The target was a polymerase beta nucleotidyltransferase domain-containing protein from the Parcubacteria group.

Target sequence: MIEEQYLTKLKSLIEQKIGKEPVKIFIYGSSLERDNFRDIDLGIEGQLSARQISELREYFEESTFPYQIDIIDFNQVSPDFKKEVLNSKMLWIKN

Starting minibinder sequence: SLAGVEPLLEQVEAVAERLSPEDRASLEELGEALAEDWEAYKKSGKHENPVEINFRKVQKRIERFERKLEEQ

This is the structural model for those sequences.
């Protein structure tokens, strides 16, 4: 599972870049369940444009954050996928 | 294997000497992060994923900056 120090850093990076945006952000997937995870799945709920999402991806890539961030816009996923994730382990990091 | 980390850090030093102050600072910051990840991994034997991620980031930034130098 993701260690507390990296969770704290991730929250800080998100607050710096999009802290003013009225969106909700959560972690789901293997980074909450396994020690040998590779990617952090980051779900976004709310209104970000495709440009803002691309800029956020670039922001993480240009940082020294040592995990790959997979950003998913939950306004564009199927209702079944969204339901499946909401019934799984989740960690809200921005409300 | 992790044999490539130390040669890559040496490459960071060589490339950084050729860059503008802004680009040098960018590359060196990432190189320091990789060096810290590497030392932590050598000490614990755990968490190789941070090393792999920042290794890839360093490689990409070196490639980007070397291409920029060639275009001058």
């Amino acid at each position: 599972m993701i260690e507390e120090q990296y969770l704290t850093k991730l929250k800080s990076l998100i607050e710096q870049k999009i802290g003013k945006e009225p969106v909700k952000i959560f972690i789901y997937g293997s980074s909450l369940e396994r020690d040998n995870f590779r990617d952090i799945d980051l779900g976004i709920e709310g209104q970000l444009s495709a440009r803002q999402i691309s800029e956020l991806r670039e922001y993480f890539e240009e940082s020294t954050f040592p995990y790959q961030i997979d950003i998913i816009d939950f306004n564009q996923v199927s209702p079944d996928f969204k339901k499946e994730v909401l019934n799984s382990k989740m960690l809200w990091i921005k409300n | 294997s992790l044999a490539g980390v130390e040669p890559l850090l040496e490459q960071v030093e060589a490339v950084a000497e050729r860059l503008s102050p802004e680009d040098r600072a960018s590359l060196e910051e990432l190189g320091e992060a990789l060096a810290e990840d590497w030392e932590a991994y050598k000490k614990s034997g755990k968490h190789e994923n941070p090393v792999e991620i920042n290794f890839r980031k360093v490689q990409k930034r070196i490639e980007r900056f070397e291409r920029k130098l060639e275009e001058q």

All structures and changes in binding described here were computed predictions, not measurements.

## Mutant 1

D37F/K60H in the binder was predicted to be strongly deleterious, so the starting design remained the reference. Binder D37, on helix 2, had only grazed target P66, while K60, on helix 3, had formed a salt bridge with target E61. Mostly uncharged histidine could have weakened that pairing, but the mutant gave no reliable complex, and neither substitution could be singled out.

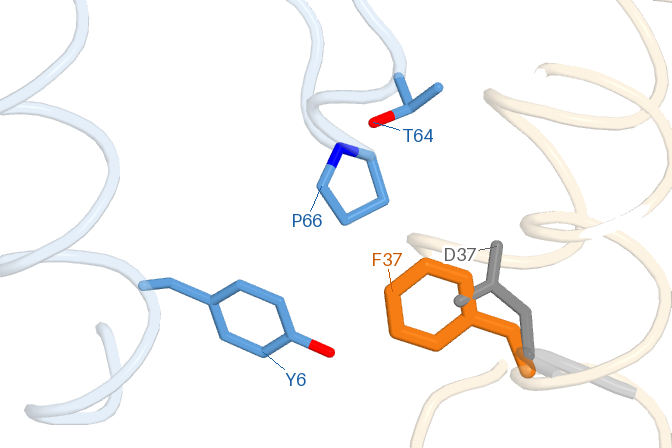
D37F overlaid on the reference pose near target Y6, T64 and P66, with the old side chain gray, the new one orange and target residues blue. Here and below, any dashes link polar atoms that lie close in one sampled model; only those that persist from model to model count as bonds in the text.

## Mutant 2

N49P/N54L was expected to help greatly and became the reference. On binder helix 3, N49 had hydrogen-bonded to the target's R38 backbone and rested on its Y67; proline lay against R38. Binder L54 gave up asparagine's hydrogen bond to the target T64 backbone and covered both T64 and P66. Proline may have steadied the start of the helix, and leucine may have suited the nonpolar threonine methyl and proline ring, but their contributions were not separated.

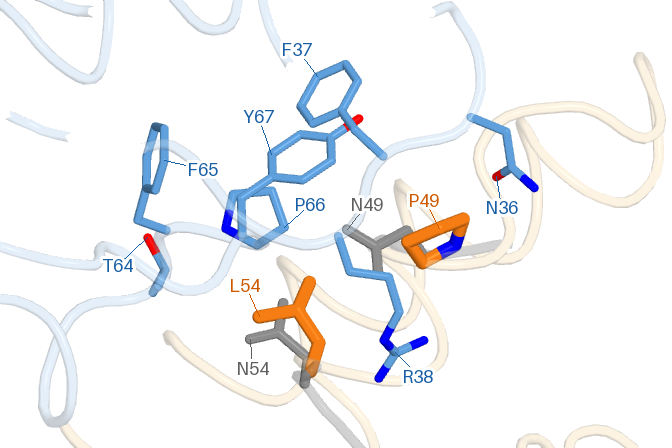
N49P/N54L with target R38, T64, P66 and Y67.

## Mutant 3

E29R/R64K was predicted to be deleterious and was dropped. Binder position 29 leaned on target T64 as either glutamate or arginine. At binder position 64, the salt bridge to target E62 dwindled to a marginal contact. Lysine's shorter reach was a plausible cause, although the charge reversal at 29 could also have contributed.

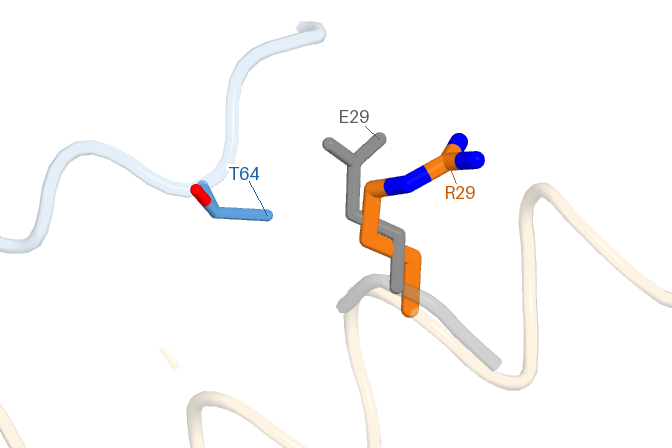
E29R beside target T64.

## Mutant 4

E52Q/K57N was expected to hurt severely. In the reference, binder E52 paired with target R38, and binder K57 hydrogen-bonded to the target backbone at F60, E61, S63 and F65. The mutant could not be placed with confidence and was discarded. Both substitutions removed a charge, and asparagine was probably too short to reach the carbonyls surrounding the lysine's tip.

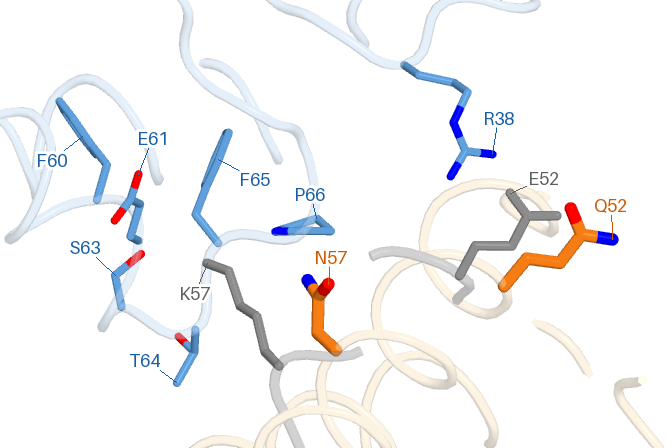
E52Q/K57N with target R38, F60, E61, S63 and F65.

## Mutant 5

For K57I/K60H, the prediction was strongly deleterious, and the reference stood. No dependable binding arrangement emerged. Isoleucine has no side-chain donor to replace the hydrogen bonds from binder K57 to the target backbone, and histidine would be a poor substitute in the salt bridge from binder K60 to target E61. Either loss could have mattered.

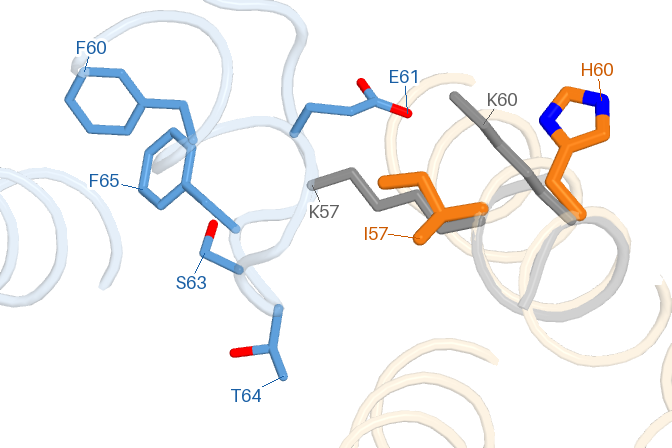
K57I/K60H superimposed on the reference pose near target F60, E61, S63 and F65.

## Mutant 6

L30Q/R64K was predicted to be highly deleterious and was not kept. Binder L30 had sat against target T64, and binder R64 had paired with target E62; the mutant's placement was uncertain. R64K had also appeared in the less damaging mutant 3, hinting that a polar amide at position 30 was costly, although L30Q was never tested alone.

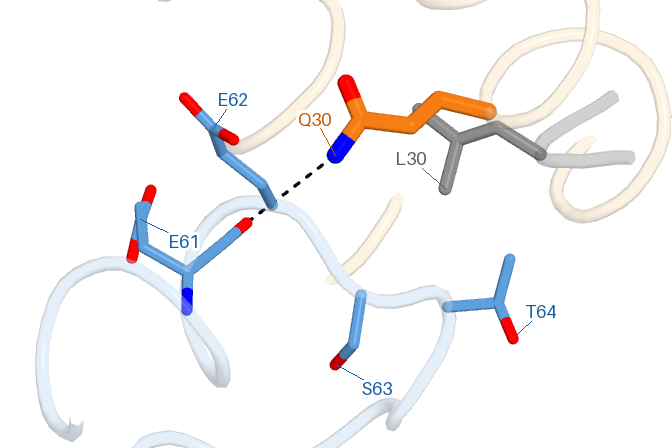
L30Q near target E61, E62, S63 and T64.

## Mutant 7

K57L was expected to hurt badly, leaving the reference unchanged. This substitution alone was enough to leave no credible complex. Leucine could in principle mimic the hydrocarbon stretch of binder K57 that lay on target E61, but not its bonds to the target backbone. The lysine's charged amino group therefore appeared to be an anchor.

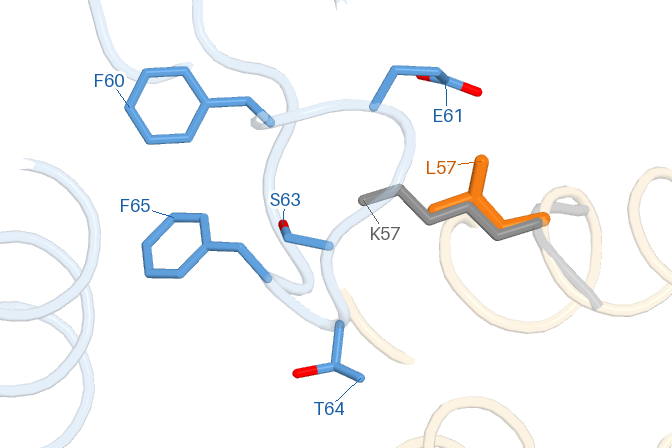
K57L laid onto the reference pose beside target F60, E61, S63 and F65.

## Mutant 8

R56E was predicted to be beneficial and was carried forward. Binder R56 had engaged target E61 and Q68 in the starting design but had no stable partner in the reference. Glutamate formed a salt bridge with target R38, suggesting that negative charge suited this spot. The gain came even though binder H47 lost target E3 and binder E48 approached the like-charged target E3 and D35. Binder P49 also shifted from target R38 to Y6.

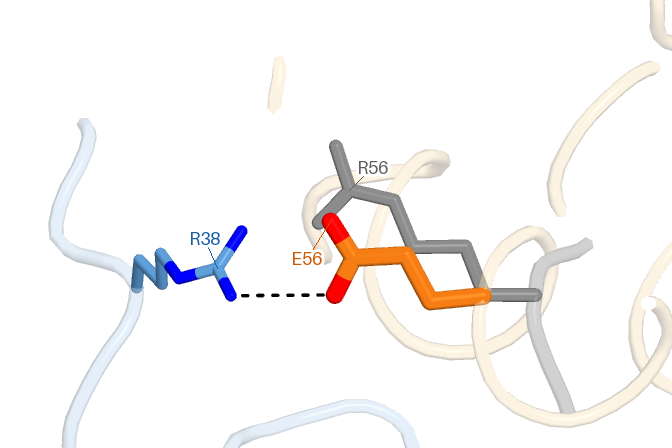
R56E beside target R38.

## Mutant 9

K46L/L54F was expected to hurt substantially and was rejected. Binder loop residue K46 had no lasting contact, and leucine there only brushed target E3. Binder F54 kept target P66 but lost T64. Although binder D37 gained a hydrogen bond to target Y6, binder P50, I53 and K57 lost their packing against target R38, Q68 and E61, respectively. The bulky ring may have unseated helix 3, though an effect of K46L could not be excluded.

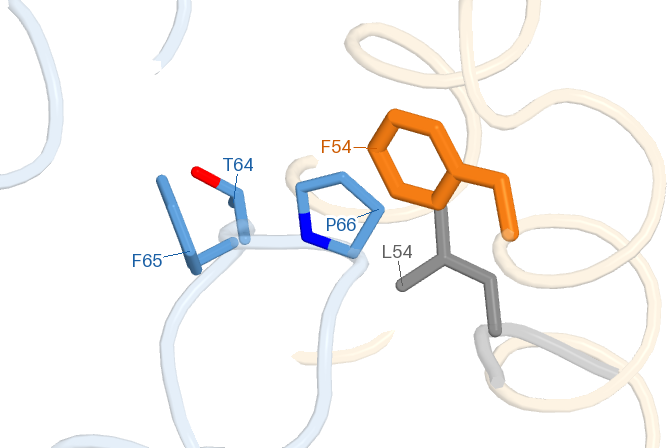
L54F with target T64, F65 and P66.

## Mutant 10

D37E/P50Q was expected to help, and both substitutions entered the reference. Where binder D37 had scarcely reached target P66, the longer glutamate hydrogen-bonded to target Y6 and lay against it. Binder P50 had contacted target R38 and Y67; glutamine rested on P66 and Y67 and hydrogen-bonded to Y67 and the F37 backbone. Binder H47 gained bonds to target E3 and Y6, while binder P49 left Y6 and binder E48 moved clear of the target's acids. This mutant alone could not apportion the gain.

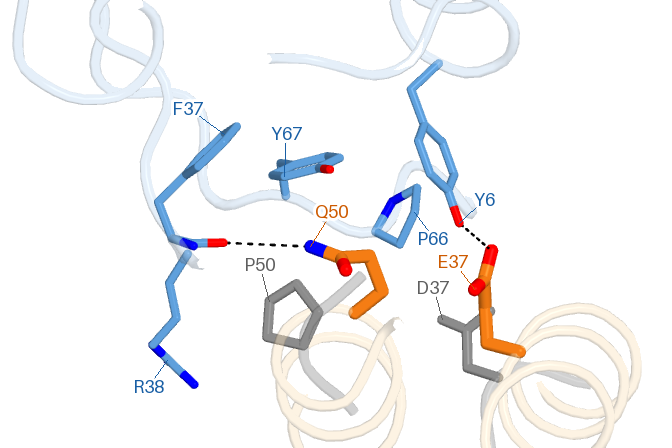
D37E/P50Q with target Y6, F37, R38, P66 and Y67.

## Mutant 11

I53V was predicted to be neutral, and the reference kept isoleucine. Binder I53 spanned target R38, P66, Y67 and Q68. Valine, shorter by a carbon but still branched and nonpolar, retained all except Q68, suggesting that this contact added little.

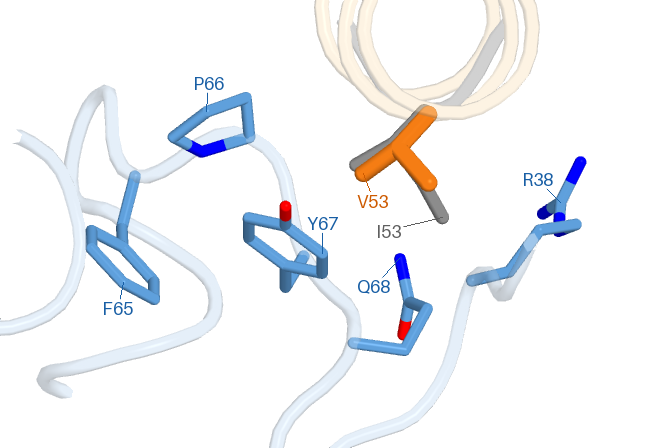
I53V against target R38, P66, Y67 and Q68.

## Mutant 12

With P49W/K57P, the predicted effect was severely deleterious, and neither was retained. Binder P49 had nestled against target N36, F37 and R38, and binder K57 had held the target backbone; no trustworthy complex remained. Proline at 57 removed the amino group and probably distorted the helix, so tryptophan's own effect could not be read.

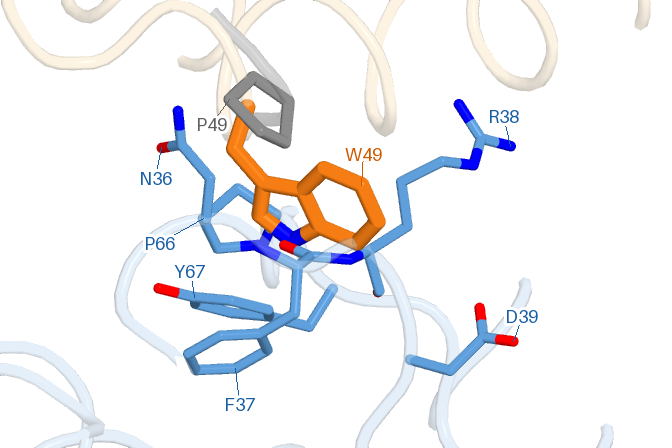
P49W overlaid on the reference pose near target N36, F37 and R38.

## Mutant 13

H47K/P49G was expected to hurt and was set aside. Binder H47 had hydrogen-bonded to target E3 and Y6 and leaned on Y6, whereas lysine offered only a salt bridge to E3. Glycine at binder position 49 reduced the packing on target N36, F37 and R38 to a faint touch of R38. Lost ring contacts or a looser backbone may have outweighed the new charge pair.

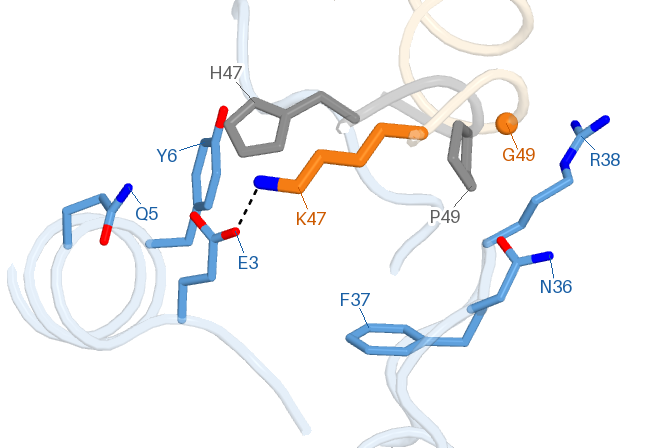
H47K/P49G with target E3, Y6, N36, F37 and R38.

## Mutant 14

Q50N was predicted to be deleterious, so glutamine stayed. The shorter binder amide still lay on target P66 and Y67, but exchanged hydrogen bonds to target F37 and Y67 for a bond to Y6. Binder H47 lost both its bond and its packing with target Y6, suggesting that asparagine competed with it for the tyrosine.

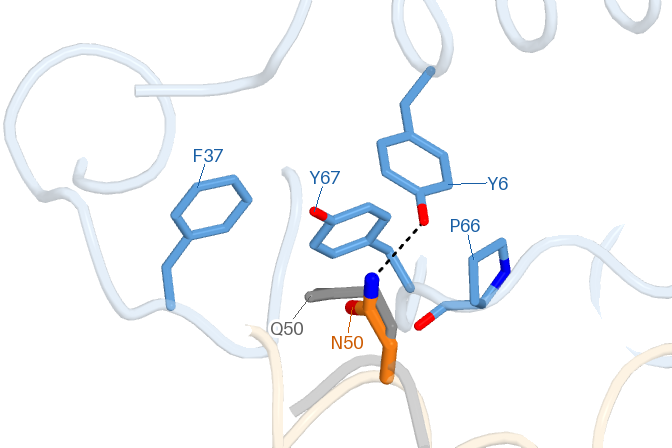
Q50N among target Y6, F37, P66 and Y67.

## Mutant 15

Q50W was expected to hurt greatly and was not adopted. Tryptophan spread across target E3, Y6, P66 and Y67, keeping a hydrogen bond to Y67 but not to the F37 backbone. Binder H47 lost its hold on target E3 and Y6 entirely. Despite its broad contact, the large ring probably crowded out the neighboring binder loop.

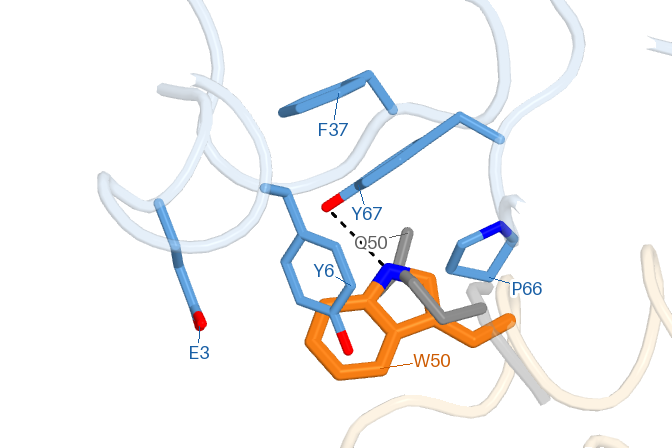
Q50W with target E3, Y6, F37, P66 and Y67.

## Mutant 16

The reversion Q50P was predicted to be neutral, and the reference was unchanged. Proline sat against target Y6, P66 and Y67 without glutamine's hydrogen bonds. Binder H47 lost its bond to target Y6 but, unlike in Q50N and Q50W, kept its packing there. Binder I53 lost target Q68, and binder K57 gained a bond to the target E61 backbone. Since glutamine was dispensable, D37E probably supplied most of the gain in mutant 10.

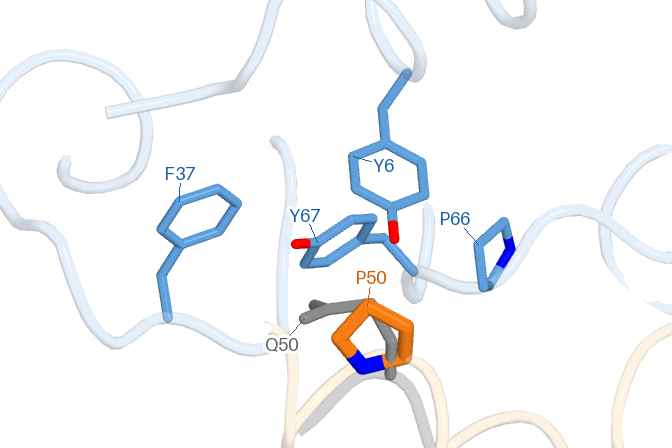
Q50P near target Y6, F37, P66 and Y67.

## Mutant 17

P49Q was expected to hurt, and proline was retained. Glutamine hydrogen-bonded to the target F37 backbone and still touched R38, but gave up proline's packing on target N36 and F37. Binder I53 also lost target R38. A compact, rigid ring seemed more valuable here than an added hydrogen bond.

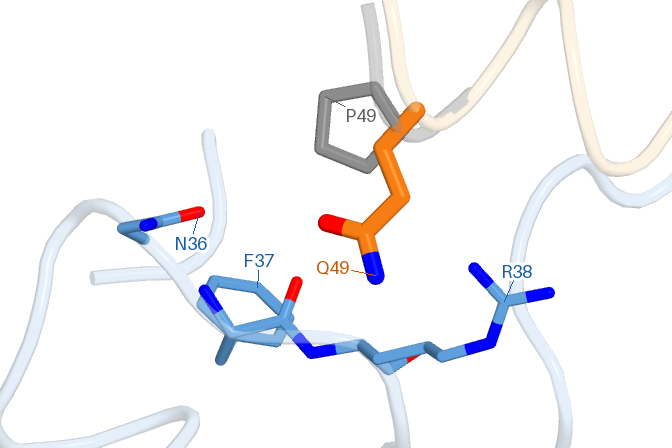
P49Q beside target N36, F37 and R38.

## Mutant 18

E37D/E56Q was predicted to be deleterious, so both glutamates stayed. Binder D37 only skimmed target Y6 and P66, and uncharged binder Q56 lost the salt bridge to target R38. Binder H47 and P49 also let go of target Y6 and F37, respectively. The result fitted a need for length at 37 and charge at 56, without distinguishing them.

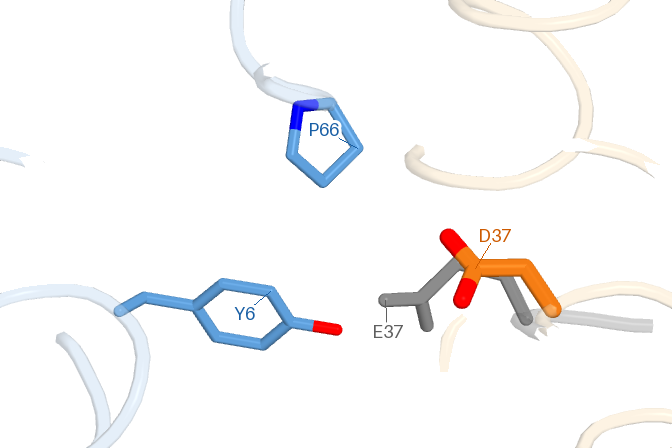
E37D near target Y6 and P66.

## Mutant 19

Q50A/K57R was expected to hurt sharply and was discarded. Binder A50 kept its packing on target P66 and Y67 but lost glutamine's hydrogen bonds. Binder R57 bonded to the target backbone at S63, F65 and Y67, abandoning lysine's contacts with F60 and E61. Binder H47 lost its bond to target Y6, and binder I53 left target Q68. Because Q50P had tolerated several of these losses, arginine's broader head was the likelier cause, though it was not isolated.

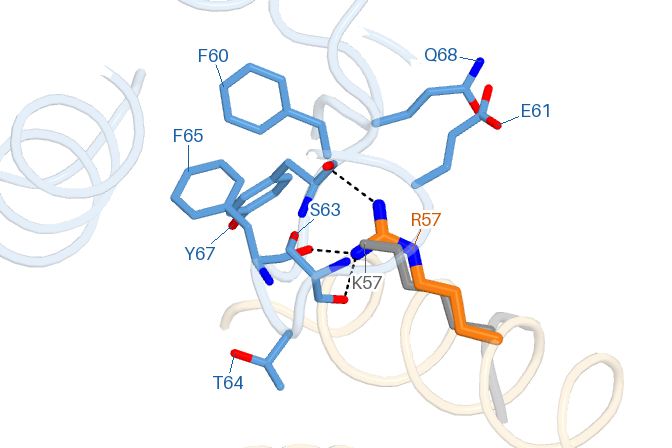
K57R with target F60, E61, S63, F65 and Y67.

## Final design

The best design was mutant 10, which carried D37E/N49P/P50Q/N54L/R56E and was predicted to bind far better than the starting minibinder.

Final sequence: SLAGVEPLLEQVEAVAERLSPEDRASLEELGEALAEEWEAYKKSGKHEPQVEILFEKVQKRIERFERKLEEQ

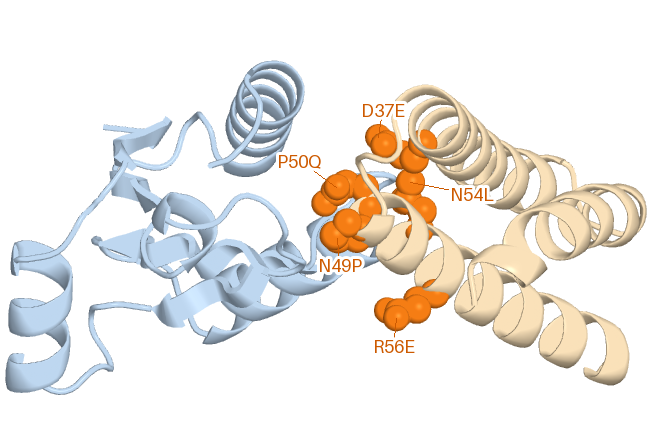
The final complex, with the target pale blue, the binder pale orange and side chains that differ from the start as orange spheres.

## What the predictions favored

The clearest preference was for lysine at binder position 57, donating hydrogen bonds to the target backbone at F60, S63 and F65. Every mutant that replaced it fared far worse, though only leucine was tested alone. Nearby, the predictions favored moderately sized nonpolar binder residues: L54 and L30 around target T64, isoleucine or valine at 53 over target P66 and Y67, and proline at 49 against target N36 to R38. Binder position 50 accepted glutamine or proline.

Around this core, the favored design matched target R38 with binder E52 and E56, and target E62 with binder R61 and R64, although R61 was never varied. Target Y6 was best engaged by binder E37 together with H47.

The predictions argued against removing the amino group at binder 57, placing glutamine at 49, or using asparagine or tryptophan at 50, both of which cost H47 its packing on target Y6. Paired substitutions also cast doubt on an aromatic ring at binder 54, a polar residue at 30 and lysine at 64. New contacts were often a poor trade when they disturbed the packing of their neighbors.